The target was a PadR-like family transcriptional regulator from Thermoprotei.

Target sequence: MVSETAKKLVLLVLGLADGHIATDTRMQKLAFLVNQEVFNWVKFEANNYGPYSKELMKAVDELEKEGKLVYVWDNDGVSRYYLTEKGKQDAKKLLEQLKDEDEDKLKRAMEIIQRHKDDALPYLIAYVYKYYPEYAEKSKIKDKVEEWIRYYHP

Starting nanobody binder, numbered sequentially: QVQLVESGGGMVQPGGSLRLSCAASGFTIDDYLMSWVRRAPGKGPEWVSYIFGRVDFILYADSVKGRFTISRDNAKNTLYLQMNSLKPEDTALYYCARRELGRRAPIYWGQGTQVTVSS

The two are predicted to dock like this:
Amino acid sequence: MVSETAKKLVLLVLGLADGHIATDTRMQKLAFLVNQEVFNWVKFEANNYGPYSKELMKAVDELEKEGKLVYVWDNDGVSRYYLTEKGKQDAKKLLEQLKDEDEDKLKRAMEIIQRHKDDALPYLIAYVYKYYPEYAEKSKIKDKVEEWIRYYHP
Amino acid sequence: QVQLVESGGGMVQPGGSLRLSCAASGFTIDDYLMSWVRRAPGKGPEWVSYIFGRVDFILYADSVKGRFTISRDNAKNTLYLQMNSLKPEDTALYYCARRELGRRAPIYWGQGTQVTVSS
């Protein structure tokens, strides 16, 4: 059973990212940052590649079944998530609701997405590991990410 | 029984046009993410276009944008690919594909129809 808050988080992140996100990694890390810094709607776990939520990915699958997003695998080897028109309508309603409930939280989420949505993936991963090291404890790529932290200074 | 049967391939000179058809049976094409995929000689599969008719979603690969148009006719349960301004690089075996919903869902393929673009 997928929680309504996990679906809200997916819709919010995609809606603030202009209706599309390239890669599973970007989806997970952007959702993680918004979740941890603003809403705390979804539990993330430390996993082999940093913070991860199975619940988030189940929410993606459910939203696809509901006709609100489409997941495609493209020729560059990149997975891509697109909001449909129905999904965009739902995201717009969610953004309006959040503005009415707590405009400051919405502004913080917008700032996070706008800051990070176009980060190079190594930079985004390094940022997450630097500021949320407890979620890196099970990581199989720690040494590589330490190199990225030194290089990028996130 | 689910079937996908492609047709409409052939030989054409550069700059020419072809229209591919994919007759589907055993399911309603509007309810699935449908695609055209091509495989050039010695190369792996390349996704050309996606359509999810129920939600009016259409996407094209950069290599075919502006030249190819995906469409469907729900009454005939048939998917189309209109290919204009064809280039030698478009030479490939073209498949109709159906994907089950879900990130790891299997893809069901037809047998393909050959498109050859040469002088």

Every structure and effect on binding described here came from computation rather than experiment.

In round 1, benchmarked against the starting sequence, the binder variant L101N ranked lower for predicted binding. In CDR3, L101 had rested against target E64, whereas the polar asparagine found no steady partner. Binder G102 lost its backbone hydrogen bond to target E64 and binder R103 left target M57 and D61, although binder R104 reached target W73. The starting sequence remained the parent sequence, the best design so far and the basis for the next change.

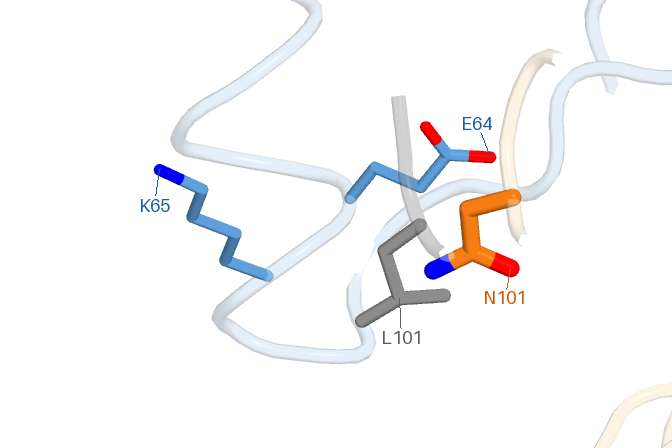
Binder change L101N is shown with the old side chain in gray, the new one in orange, and target E64 and K65 in blue. Throughout, dashed lines are the polar contacts of just the one model drawn; a bond that most other predictions lack is treated as absent in the text.

Round 2 tested F57V in CDR2, and the prediction read as a large loss in affinity. Binder F57 had lain against target V70 and Y82, and with valine the complex could not be modelled reliably. The small side chain probably could not span that hydrophobic surface.

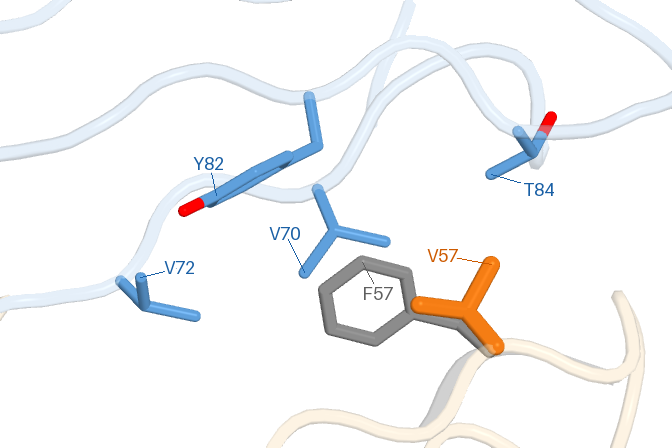
F57V is laid onto the parent pose beside target V70, V72, Y82 and T84.

Round 3 placed L101F on the binder, and predicted affinity roughly matched that of the parent sequence. Phenylalanine kept the contact with target E64, while the neighboring contacts shifted just as they had with asparagine. This suggested that L101N had suffered from losing its own packing. The change was not kept.

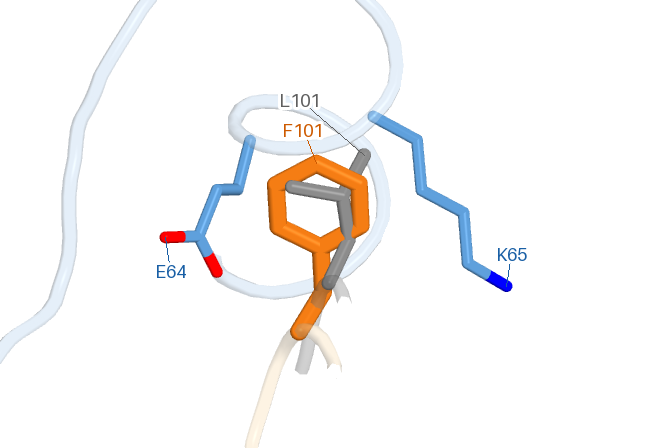
L101F is shown with target E64 and K65.

In round 4, judged against the parent sequence, the I29L variant's modelled hold was neither firmer nor looser. Neither isomer made steady contact with the target from this CDR1 position, and isoleucine stayed.

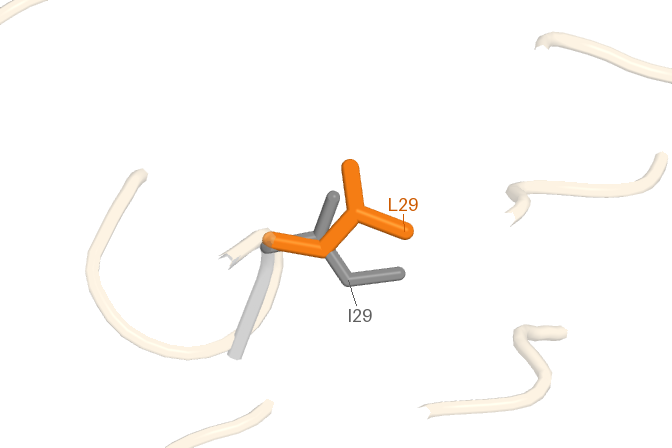
I29L is shown with no target residue close enough to draw.

In round 5, A105G ranked about equally with the parent sequence for predicted binding. This CDR3 position had no lasting target contact with or without its methyl group, and alanine was retained.

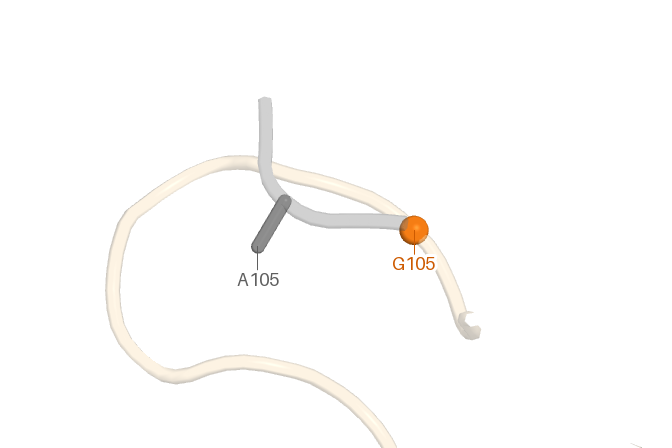
A105G is shown with the old binder laid onto the new pose and no target residue nearby.

For F57Y in round 6, the computed verdict was a large loss in affinity. The fit of binder F57 against target V70 and Y82 gave way to an uncertain binding arrangement. Tyrosine adds only a hydroxyl, so the site may have lacked either room or a hydrogen-bond partner for it.

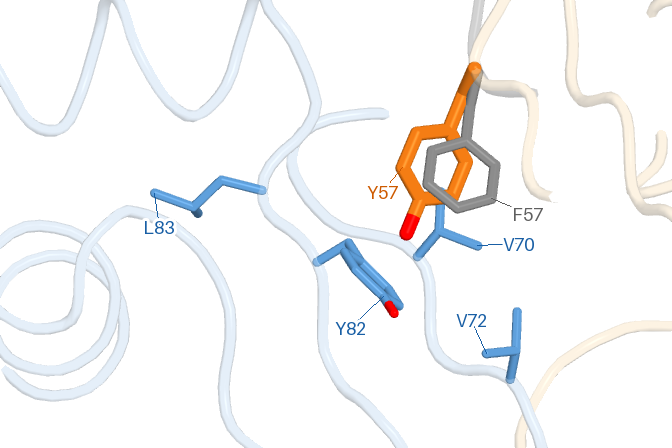
F57Y is laid onto the parent pose near target V70, V72, Y82 and L83.

Round 7 introduced F57L, and predicted affinity fell far below that of the parent sequence. Again no dependable model of the complex emerged. Leucine preserved hydrophobicity, which implied that target V70 and Y82 also favored the size and flat shape of a phenyl ring.

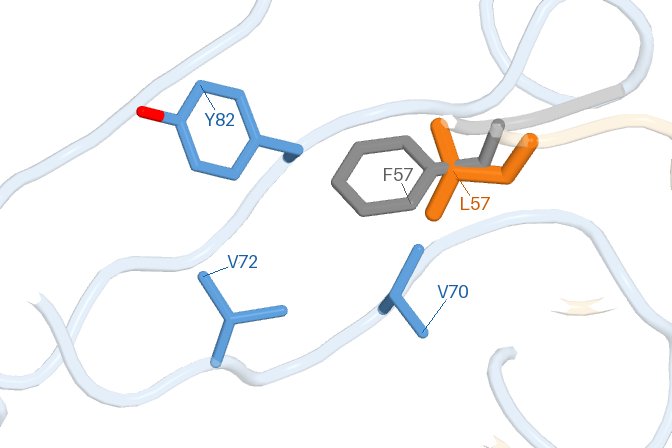
F57L is shown with target V70, V72 and Y82.

In round 8, the F52D variant's predicted hold was about as firm as that of the parent sequence. Both phenylalanine and aspartate only grazed target V70 from CDR2, so the ring apparently contributed little. Binder R54 gained a hydrogen bond to the backbone of target E64, but the change was not adopted.

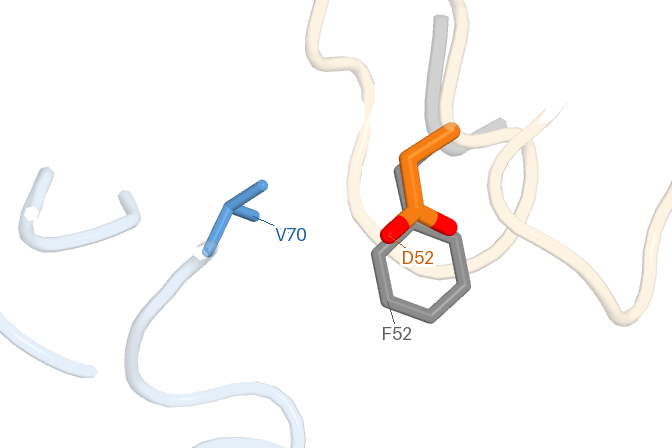
F52D is shown beside target V70.

In round 9, set against the parent sequence, L33T ranked far lower for predicted binding. Binder L33 in CDR1 had leaned on target V70, and the threonine variant could not be placed with confidence. A shorter, more polar side chain probably covered that valine poorly.

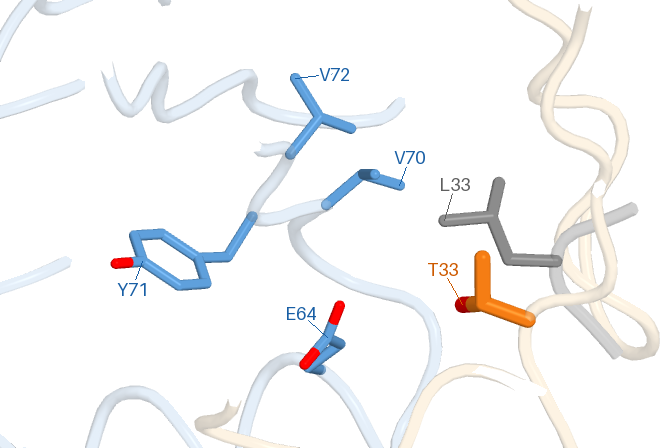
L33T is shown with target E64, V70, Y71 and V72.

Round 10 tested P106V in CDR3, and the prediction pointed to a gain in affinity. Neither residue steadily touched the target. However, binder R104 took over the salt bridge to target D61 and the packing against target Y71 from binder R103, which also left target M57. Removing proline's backbone constraint may have let the loop settle more favorably. P106V entered the parent sequence.

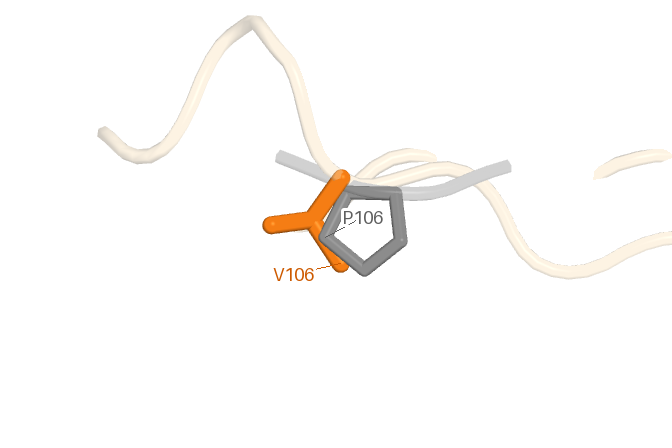
P106V is shown with no target residue within drawing range.

Round 11 put G102W on the binder, and predicted affinity decreased sharply relative to the new parent sequence. The glycine backbone had hydrogen-bonded to target E64, whereas tryptophan made no stable contact. Binder L101 also lost a contact with target K65. This part of CDR3 probably needed glycine's small size or flexibility.

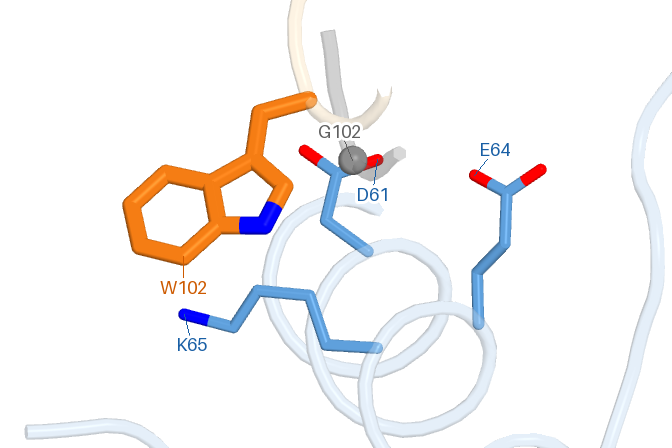
G102W is shown with target D61, E64 and K65.

In round 12, the L101D variant's modelled hold was far looser than that of the parent sequence. Leucine's packing against target E64 and K65 vanished, as did the hydrogen bond from binder G102, and binder R103 replaced R104 at target D61 and Y71. Like asparagine, aspartate offered little nonpolar surface, and its charge was probably also repelled by target E64.

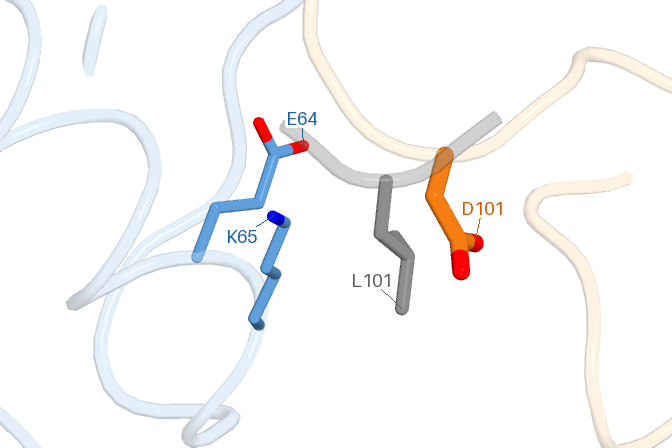
L101D is shown beside target E64 and K65.

In round 13, benchmarked against the parent sequence, F52V ranked higher for predicted binding. Phenylalanine had only brushed target E64, G67 and V70, whereas valine sat against V70. Binder L33 eased away from that residue, and binder L101 lost target K65. A compact hydrophobic side chain seemed to fit where neither a large ring nor aspartate had packed well. F52V joined P106V in the parent sequence.

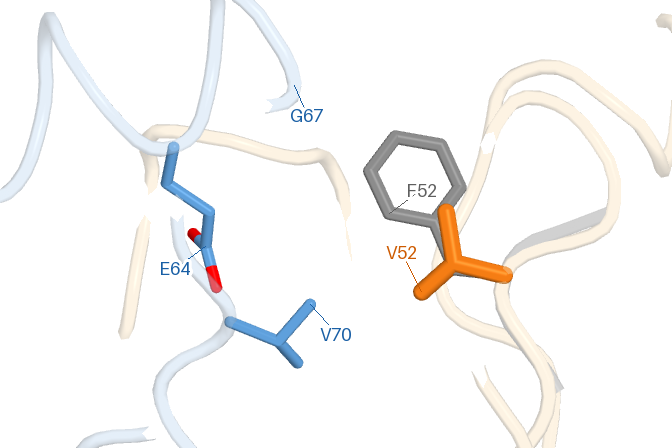
F52V is shown with target E64, G67 and V70.

Round 14 repeated F57L on this new background, and the computed result was a loss in affinity. Leucine kept target V70 but lost target Y82, and a new contact between binder L59 and target V72 did not compensate. The penalty was milder than in round 7, but it again suggested that the ring was needed to bridge two target residues.

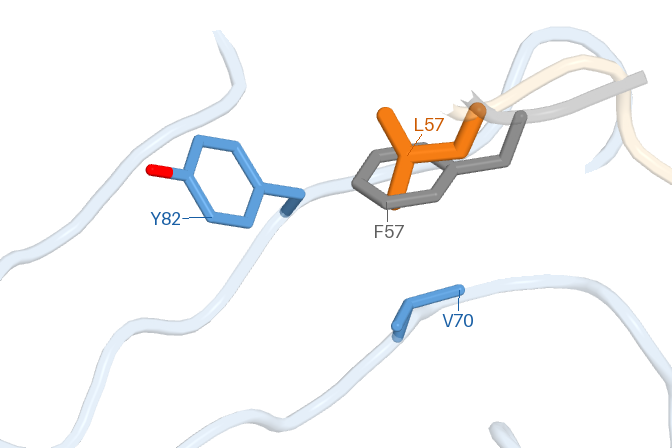
F57L is shown beside target V70 and Y82.

Round 15 introduced R104I in CDR3, and predicted affinity dropped far below that of the parent sequence. Isoleucine kept neither the salt bridge to target D61 nor the packing against target Y71. Binder R103 returned to both residues and to target M57, so an arginine apparently served this patch better from position 104.

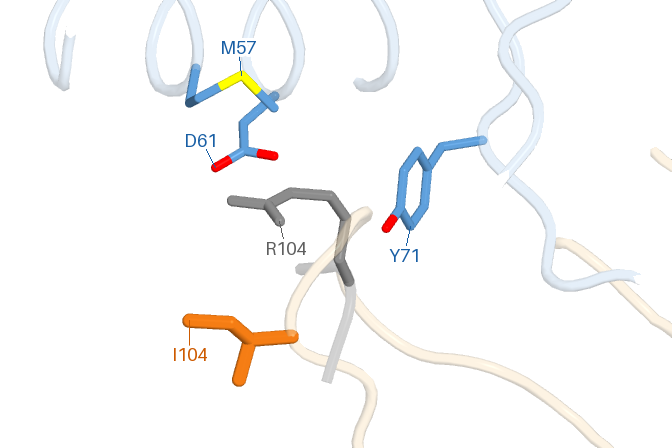
R104I is shown with target M57, D61 and Y71.

In round 16, judged against the parent sequence, the L33H variant's predicted hold was looser. Leucine had only skimmed target V70, Y71 and V72. Histidine formed a hydrogen bond to the backbone of target Y71, and binder R104 gained one to target Y81. These added contacts did not explain the loss, although histidine, like threonine, may have been too polar for the site.

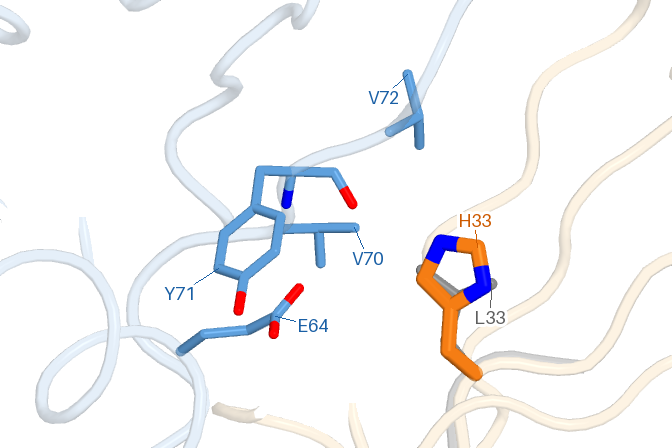
L33H is shown with target E64, V70, Y71 and V72.

For V55Y in round 17, the prediction indicated no real difference in affinity. In CDR2, tyrosine kept valine's contacts with target G67 and T84, lay against target E64, and hydrogen-bonded to the target backbone at E64, K65 and G67. Binder R54 lost its own bond to the backbone of target K65. That loss and the cost of stripping water from polar groups may have offset the gains, and valine stayed.

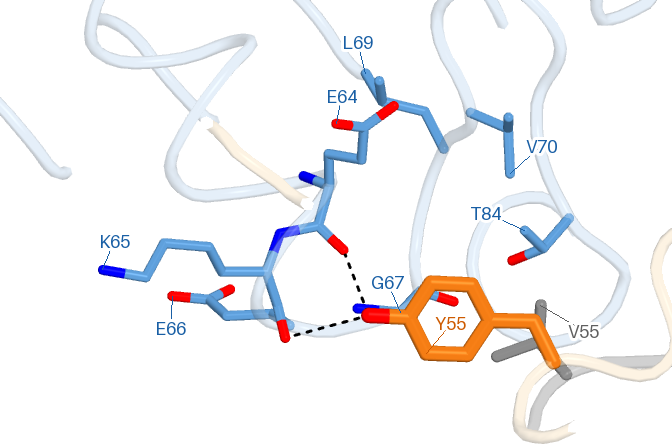
V55Y is shown with target residues including E64, K65, G67 and T84.

The best design overall was F52V+P106V, which ranked far above the starting sequence for predicted binding and had a confidently modelled interface.

Final binder sequence: QVQLVESGGGMVQPGGSLRLSCAASGFTIDDYLMSWVRRAPGKGPEWVSYIVGRVDFILYADSVKGRFTISRDNAKNTLYLQMNSLKPEDTALYYCARRELGRRAVIYWGQGTQVTVSS

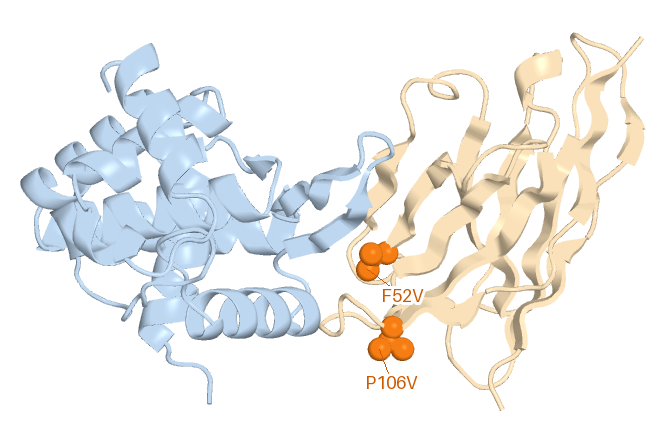
The whole final complex is shown with the target in pale blue, the binder in pale orange, and the side chains changed by F52V+P106V as orange spheres.

The predictions favored well-fitted hydrophobic side chains against the target strands bearing V70, V72 and Y82. The binder did best with phenylalanine at 57, a compact valine at 52 and leucine at 33. Binder Y50 and L59 also covered this surface, and binder framework residues E46 and W47 met target N75, although none of these four was varied. At binder position 55, either valine or tyrosine suited target G67 and T84.

Along the target helix bearing D61 and E64, the predictions favored a binder with a sizable nonpolar residue at 101, glycine at 102 and arginine at 104, supported indirectly by valine rather than proline at 106. Binder R99, also never varied, added a salt bridge to target E64. The changes to avoid were a smaller or hydroxylated side chain at binder position 57, polar residues at 33 or 101, bulk at 102, and loss of the arginine at 104. Extra hydrogen bonds alone did not improve predicted binding.